User: The target is an ArsR family transcriptional regulator from Bacillota: MKDIWGALADPTRREILTMLQSRDMTAGEITDCFEISGATVSHHLKILREAGLVTAVKEKQTITYSLNTTVLQDFMKNISSFLGRKESGNEE

The starting binder is a nanobody: QLQLVESGGGLVQAGGSMRLSCAASGSISGYIMGWHRQAPGKQRELVAAIKMRVTFYDDSVKGRFTISRDNTKNTVYLQMNSLKVEDTAVYYCARSGLFSSPPDYWGQGTQVTVSS

The predicted pose of the binder on its target:
């Protein structure tokens, strides 16, 4: 089972996912957005990839990361459905 | 308390160019700086953002608008080229700590009007 909850627990990983909602990004671009080492960013990206939240495509010497929108959307739907059910139960 | 002051707006013909500036009263280094716009009757929408040297754009402005910053002047710019009537809006400068958080400071806005 992929550990999506563990992957989302870290604020740096959440920020990476938020940026990837806007566009695909190279590992270099992601590193340039933070004041942390490239090795630390690579560790975060590994965790996100292993959780299925991002995909990576290598082309020559560049690795480009993309958000896996299906996985994230399914996760968000489960959370939203849970919260929405409580509100709907009070309707008359 | 940070103050953001936009300037450079006005009237421009379609196809024209305009440069907006946003002067900050304090440091913007390390923050996300963004331009948002609000057309009449519409919700405010993010147009462009910059963190460090990495830029992000709404699809409607890609290739036409360029966001940039000068940290030594605490100023953010929006170069708008190939302007369209639908770009008509009030443009707001904003500062955020995170992309996942709402902006914590907003400017007063500057009107951009694109005539055909």
């Amino acid at each position: 089972m992929k550990d999506i909850w563990g992957a989302l627990a870290d604020p740096t990983r959440r920020e990476i996912l938020t940026m990837l909602q806007s566009r695909d990004m190279t590992a270099g671009e992601i590193t340039d957005c933070f004041e942390i080492s490239g090795a630390t960013v690579s560790h975060h990206l590994k965790i996100l990839r292993e959780a299925g939240l991002v995909t990576a495509v290598k082309e020559k010497q560049t690795i480009t990361y993309s958000l896996n929108t299906t996985v994230l959307q399914d996760f968000m739907k489960n959370i939203s459905s849970f919260l929405g059910r409580k509100e709907s139960g009070n309707e008359e | 308390q940070l103050q953001l002051v936009e300037s450079g707006g006005g009237l421009v013909q379609a196809g024209g160019s305009m440069r907006l500036s946003c002067a900050a009263s304090g440091s913007i280094s390390g923050y996300i700086m963004g331009w948002h716009r609000q057309a009449p009757g519409k919700q405010r929408e993010l147009v462009a953002a910059i963190k460090m040297r990495v830029t992000f754009y709404d699809d409607s402005v890609k290739g036409r608008f360029t966001i940039s910053r000068d940290n030594t002047k605490n100023t953010v710019y929006l170069q708008m080229n190939s302007l369209k009537v639908e770009d008509t809006a009030v443009y707001y400068c904003a500062r955020s700590g995170l992309f996942s958080s709402p902006p914590d400071y907003w400017g007063q806005g500057t009107q951009v009007t694109v005539s055909s």

How does it sit?

Expert: Numbered sequentially along each chain, CDR2 residues 51 to 56 cover the target from Met19 to Cys33, while CDR3 residues 98 to 100 meet helical target residues Glu15, Thr18 and Met19. However plausible, all structures and binding effects here are computed, not measured. Each step modifies the template, the best design so far.

User: Binder Val54 touches target Glu29, Asp32 and Cys33, while Leu98 and Ser100 meet target Glu15. Does V54Q+L98A+S100R enhance affinity?

Expert: No, predicted affinity is greatly diminished, and no reliable pose emerges. Losing two hydrophobic contacts may contribute.

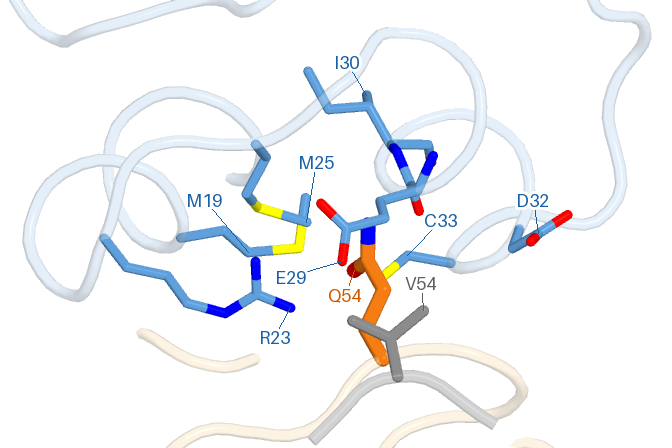
V54Q overlaid on the template pose near target Glu29, Asp32 and Cys33, with the old side chain gray, the new orange and target residues blue. These views use one predicted model apiece and draw its polar contacts as dashes; the text follows the consensus of the predictions, so the two can differ.

User: Binder Arg53 pairs with target Asp32, and Phe56 and Phe99 both touch target Met19. Does binding survive R53Y+F56R+F99W intact?

Expert: No, it is predicted to weaken sharply, with no dependable pose. Removing a salt bridge while putting charge into an aromatic contact could be responsible.

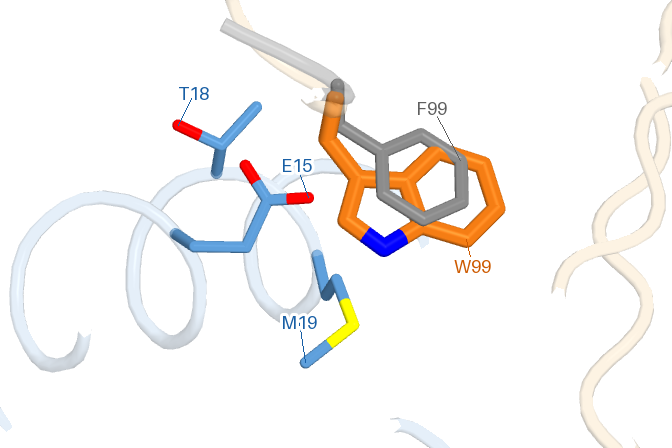
F99W overlaid on the template pose beside target Glu15, Thr18 and Met19.

User: Ile32, in CDR1, grazes target Glu15. True or false: I32R strengthens binding.

Expert: False; modelled binding gets much weaker, and placement is uncertain. Arginine near a glutamate looks attractive, but may not fit here.

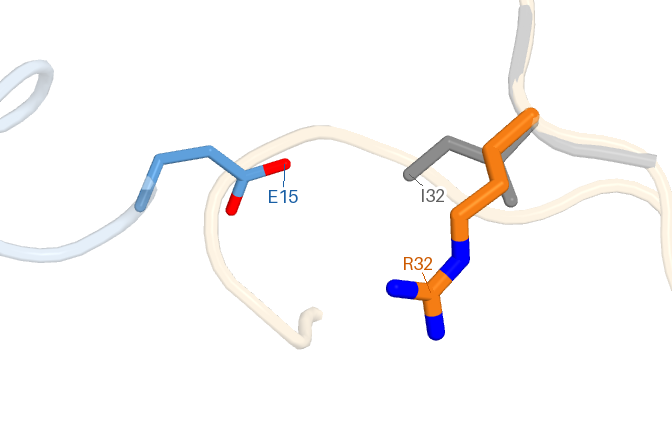
I32R overlaid on the template pose near target Glu15.

User: Binder Lys51 rests on target Cys33, and Leu98 on target Glu15. Suppose K51L+L98W were introduced?

Expert: Binding would probably weaken. No clear pose shows why, though losing a positive charge near an acidic surface or adding tryptophan's bulk could matter.

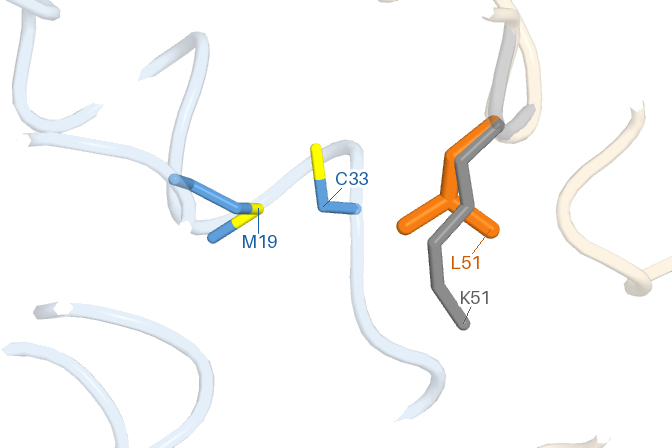
K51L overlaid on the template pose near target Met19 and Cys33.

User: R53Y+F56V+S100H changes residues touching target Asp32, Met19 and Thr18, respectively. Is it correct that it outperforms the template?

Expert: Incorrect; it is predicted to underperform badly, without a settled pose. Tyrosine cannot keep the salt bridge, and valine probably covers less surface than phenylalanine.

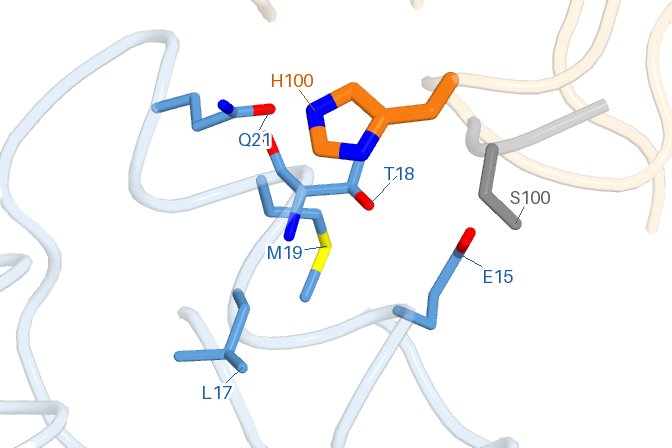
S100H overlaid on the template pose near target Glu15, Thr18 and Gln21.

User: Binder Thr55 has a backbone hydrogen bond with target Arg23, beside Arg53's bridge to target Asp32. Does R53Q+T55D enhance affinity?

Expert: No, computed affinity falls steeply, and the pose is unresolved. Neutralizing one position and making its neighbor acidic may suit the target's Glu29 and Asp32 poorly.

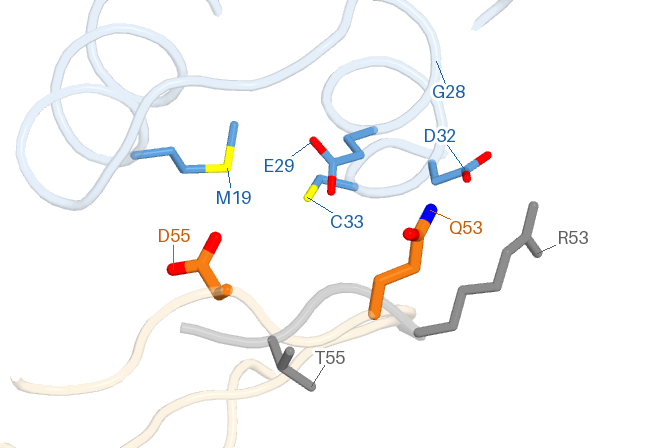
R53Q+T55D overlaid on the template pose near target Glu29, Asp32 and Cys33.

User: Binder Phe56 lies against target Met19, Ser22, Arg23 and Met25, while Leu98 and Ser100 meet target Glu15. Does binding survive F56L+L98K+S100M?

Expert: No, it is expected to weaken. There is no trustworthy pose, but leucine may fill the methionine patch less well than a ring.

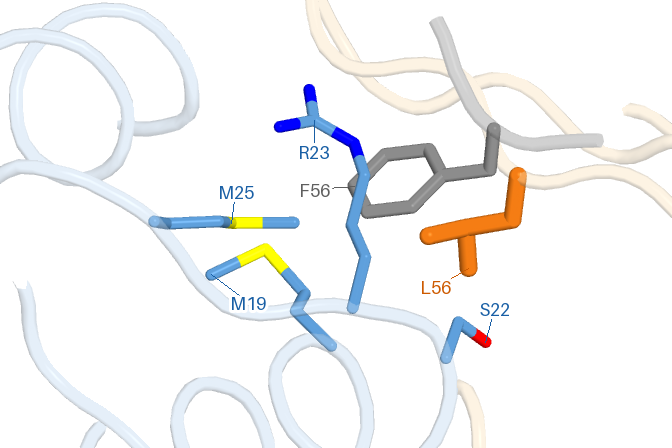
F56L beside target Met19, Ser22, Arg23 and Met25.

User: Binder Gly97 has no steady contact, while Phe99 touches target Glu15, Thr18 and Met19. True or false: G97V+F99Y strengthens binding.

Expert: True, predicted binding improves, and this becomes the template. Tyr99 keeps the backbone hydrogen bond to target Glu15 and adds a hydrogen bond to target Ser22, presumably through its hydroxyl, though binder Met52 leaves target Cys33. Val97 makes no steady contact but might stiffen CDR3, so either substitution could help.

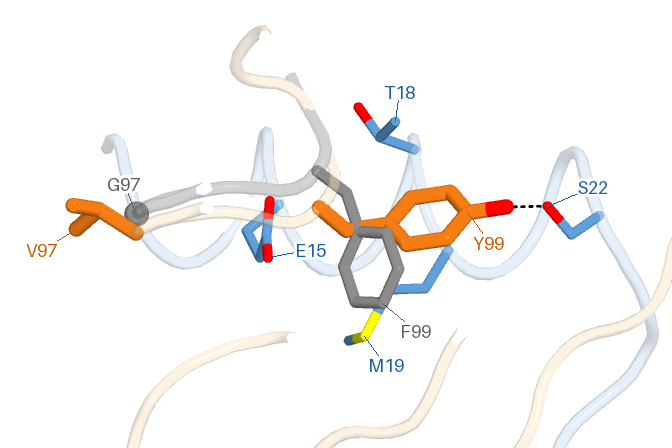
G97V+F99Y with target Glu15, Thr18, Met19 and Ser22.

User: Suppose M52N+Y99L+P103G were introduced, replacing that tyrosine, binder Met52, which brushes target Asp32, and binder Pro103, which has no steady contact?

Expert: Binding would probably weaken, and the pose becomes uncertain. Leucine lacks the hydroxyl, and exchanging proline for glycine may loosen the loop.

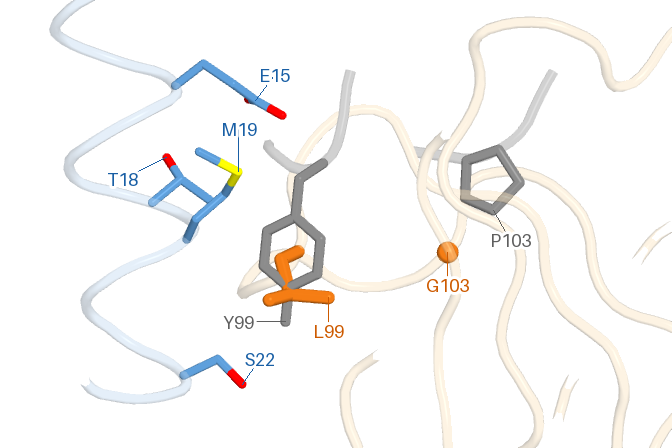
Y99L+P103G with target Glu15, Thr18, Met19 and Ser22.

User: Binder Ser100 hydrogen-bonds to target Glu15 and rests on target Thr18. Is it correct that S100G outperforms the template?

Expert: Correct; it does so in the predictions and is carried forward. Gly100 only skims target Thr18, but binder Lys51 trades a hydrogen bond to the target's Cys33 backbone for a salt bridge with its Glu15. Binder Met52 and Val54 gain packing on target Cys33 and Asp32, respectively. Glycine may let the interface resettle.

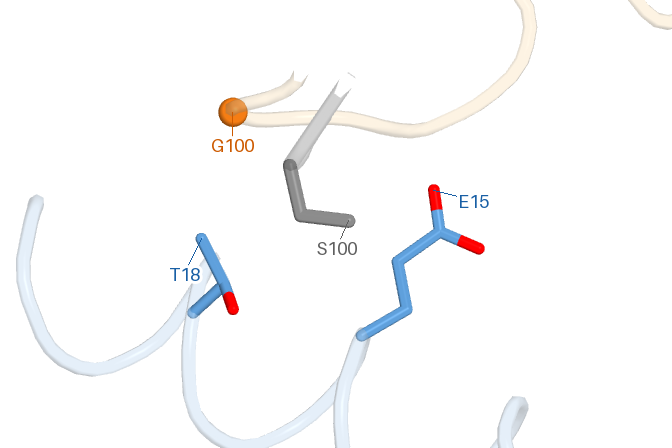
S100G beside target Glu15 and Thr18.

User: Binder Arg53, Thr55 and Leu98 contact target Asp32, Arg23 and Glu15, respectively. Does R53K+T55D+L98K enhance affinity?

Expert: Yes, predicted affinity is enhanced, and all three enter the template. Lys53 keeps the salt bridge and Asp55 the backbone hydrogen bond, while Lys98 loses its packing and sits near the like-charged target Arg14. These contacts do not explain the gain.

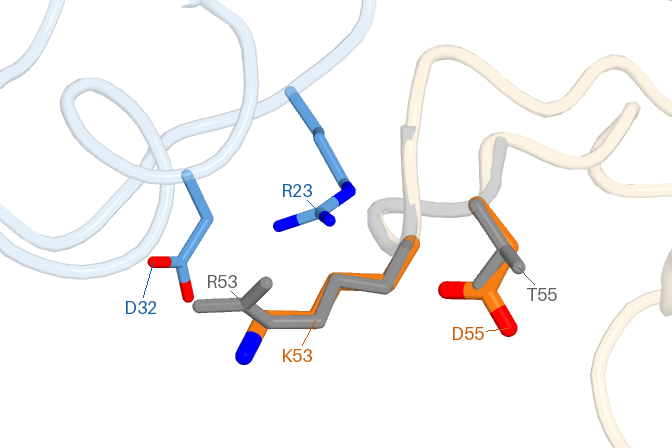
R53K+T55D beside target Arg23 and Asp32.

User: Binder Gly100 lightly touches target Thr18. Does binding survive restoring serine with G100S?

Expert: No, modelled binding weakens greatly, leaving no reliable pose. Earlier templates accommodated serine, so its cost probably depends on the surrounding residues.

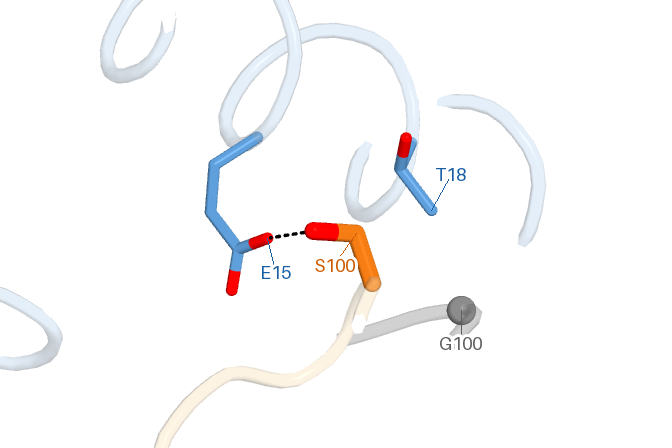
G100S beside target Glu15 and Thr18.

User: Binder Lys53 forms a salt bridge with target Asp32. True or false: K53R strengthens binding.

Expert: False; predicted binding gets far weaker, with no clear placement. Charge is conserved and arginine made this bridge earlier, so its broader head may fit poorly in this particular template.

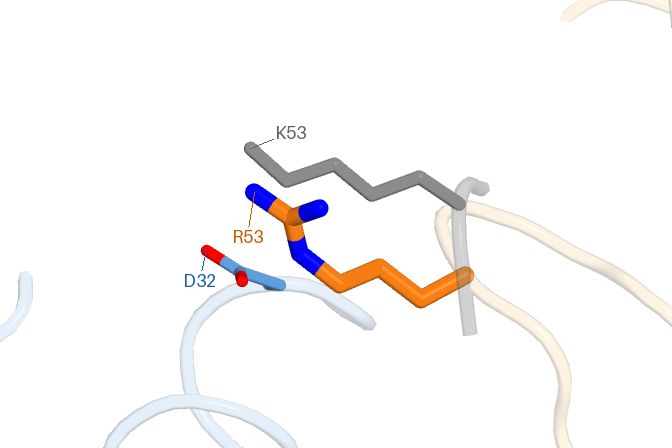
K53R overlaid on the template pose beside target Asp32.

User: Binder Lys51 and Tyr99 both engage target Glu15, and Asp55 bonds to target Arg23. What would K51D+D55G+Y99R do?

Expert: It would probably weaken binding severely. In a different pose, Asp51 pairs with target Arg23 and Arg99 with target Glu29 and Asp32, but each also approaches a like charge, and Gly55 has no steady contact. The new bridges apparently cannot replace the original arrangement.

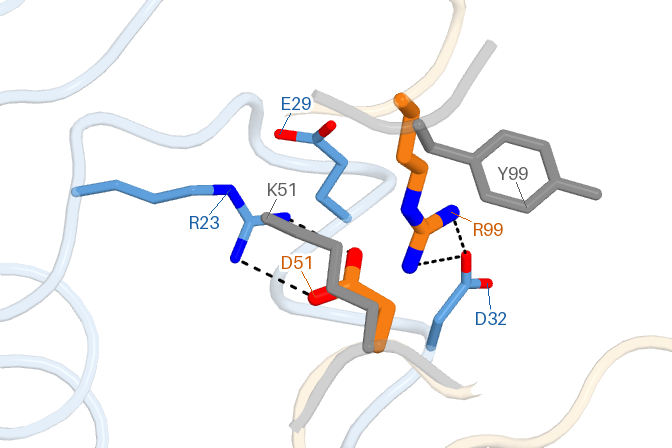
K51D+Y99R near target Arg23, Glu29 and Asp32, with the old binder overlaid on the new pose.

User: Binder Lys53 meets target Asp32, Asp55 meets target Arg23, and Phe56 covers target Met19, Arg23 and Met25. Is it correct that K53N+D55E+F56Y outperforms the template?

Expert: Incorrect; it is predicted to fall far short, without a dependable pose. The lost positive charge or a hydroxyl among methionines could be at fault.

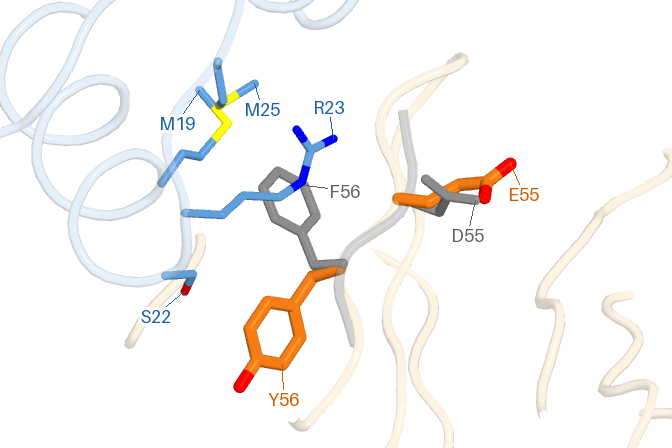
D55E+F56Y overlaid on the template pose near target Met19, Arg23 and Met25.

User: Binder Ile32 and Gly100 graze target Glu15 and Thr18, and Lys98 lies near target Arg14. Does I32V+K98M+G100Y enhance affinity?

Expert: No, computed affinity is much diminished. Val32 still grazes target Glu15, Met98 touches target Pro11 and Glu15, and Tyr100 hydrogen-bonds to target Ser22. These reasonable-looking contacts leave the loss unexplained.

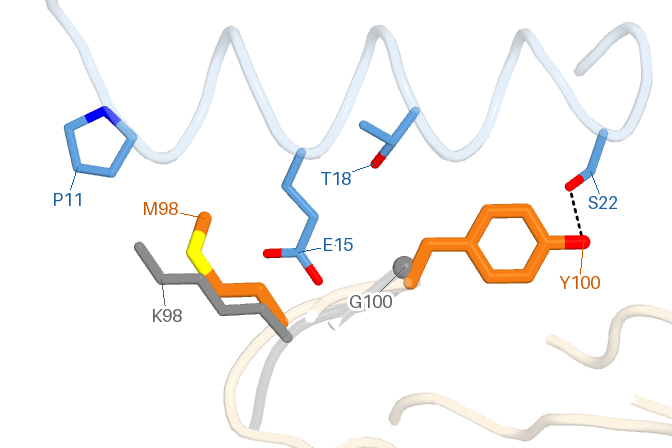
K98M+G100Y with target Pro11, Glu15, Thr18 and Ser22.

User: Binder Lys51 touches target Glu15, Cys33 and Phe34, and Val54 touches target Glu29, Asp32 and Cys33. Does binding survive K51F+V54Y?

Expert: No, it is expected to weaken. The nanobody relocates, with both rings against target Leu72 and Met76 and Tyr54 hydrogen-bonding to target Thr69. The aromatics may suit that hydrophobic surface better than the original site.

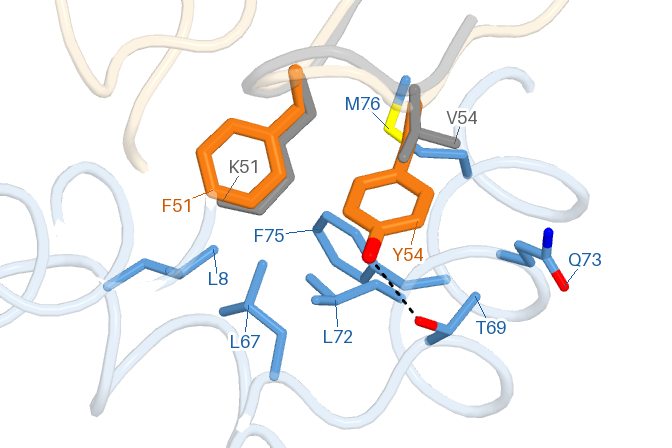
K51F+V54Y near target Leu8, Thr69, Leu72 and Met76, with the old binder overlaid on the new pose.

User: Binder Lys51 and Lys53 pair with target Glu15 and Asp32, and Val54 rests on target Cys33. True or false: K51R+K53Y+V54I strengthens binding.

Expert: False; predicted binding gets much weaker, and no firm pose emerges. Tyrosine forfeits a salt bridge, and the larger side chains may crowd CDR2.

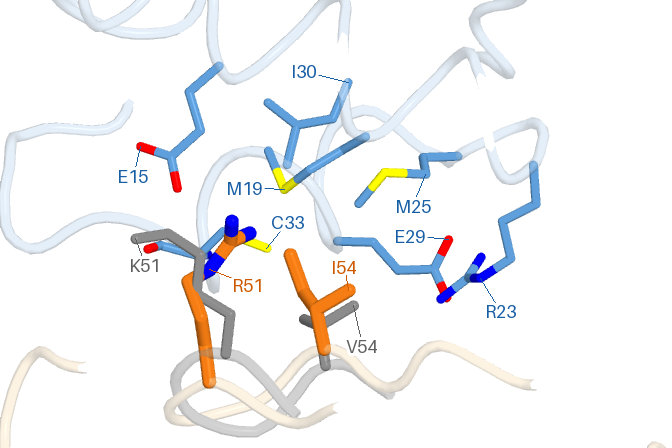
K51R+V54I overlaid on the template pose near target Glu15, Glu29 and Cys33.

User: Binder Ile32 and Gly100 still skim target Glu15 and Thr18, with Lys98 near target Arg14. Suppose I32M+K98L+G100S were introduced?

Expert: Binding would likely improve, making this the template. Met32 reaches target Cys33, Leu98 lies against target Glu15 and Phe34, and Ser100 regains its hydrogen bonds to target Glu15. Binder Lys51 leaves target Glu15 and Phe34 to pair with target Glu35, binder Phe56 adds target Cys33, and framework Lys62 bonds to the target's Ser22 backbone. Since G100S alone is harmful, Met32, Leu98 or both probably help accommodate serine.

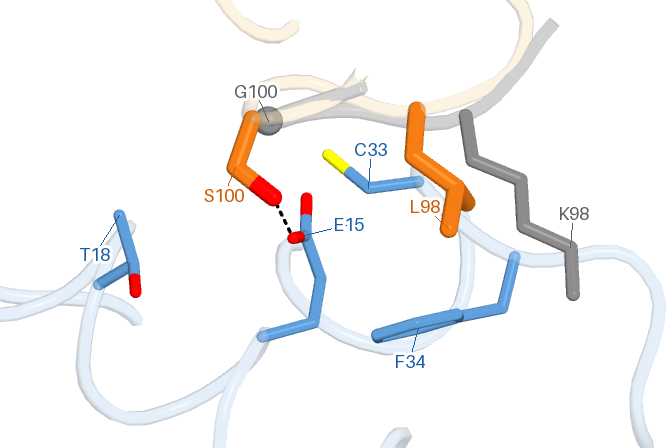
K98L+G100S near target Glu15, Thr18, Cys33 and Phe34, with the old binder overlaid on the new pose.

User: Which design ranks highest overall?

Expert: That one, predicted to bind far better than the start: QLQLVESGGGLVQAGGSMRLSCAASGSISGYMMGWHRQAPGKQRELVAAIKMKVDFYDDSVKGRFTISRDNTKNTVYLQMNSLKVEDTAVYYCARSVLYSSPPDYWGQGTQVTVSS

Its net substitutions are I32M+R53K+T55D+G97V+F99Y.

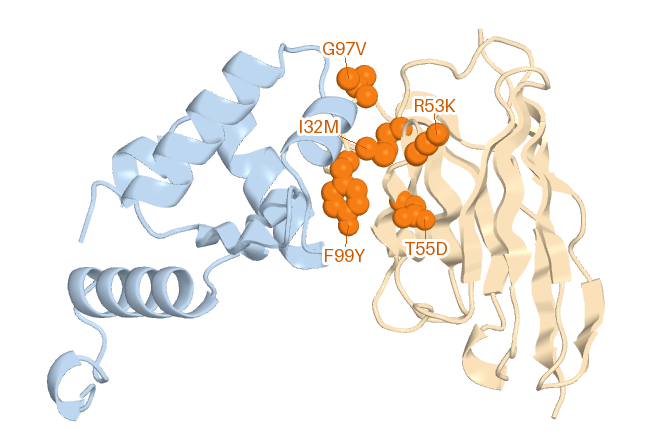
The final complex, with the target pale blue, the binder pale orange and side chains differing from the start as orange spheres.

User: What does this target want from a binder?

Expert: The predictions favor hydrophobic cover for target Met19, Met25, Cys33 and Phe34, supplied by binder Phe56, compact Val54, flexible Met32 and Leu98. Along the helix, they favor aromatic Tyr99 over target Thr18 and Met19, with CDR3 hydrogen bonds to target Glu15. Binder position 100 does best small, with glycine or serine depending on its neighbors.

Lysines at binder positions 51 and 53 suit this acidic surface, although Lys53's bridge is not among the final contacts. The predictions discourage arginine at binder position 32, losing either positive charge, paired aromatics at 51 and 54, and replacing Phe56. Most of that evidence comes from combined substitutions, so individual blame is uncertain, and even a conservative swap needs checking in its own template.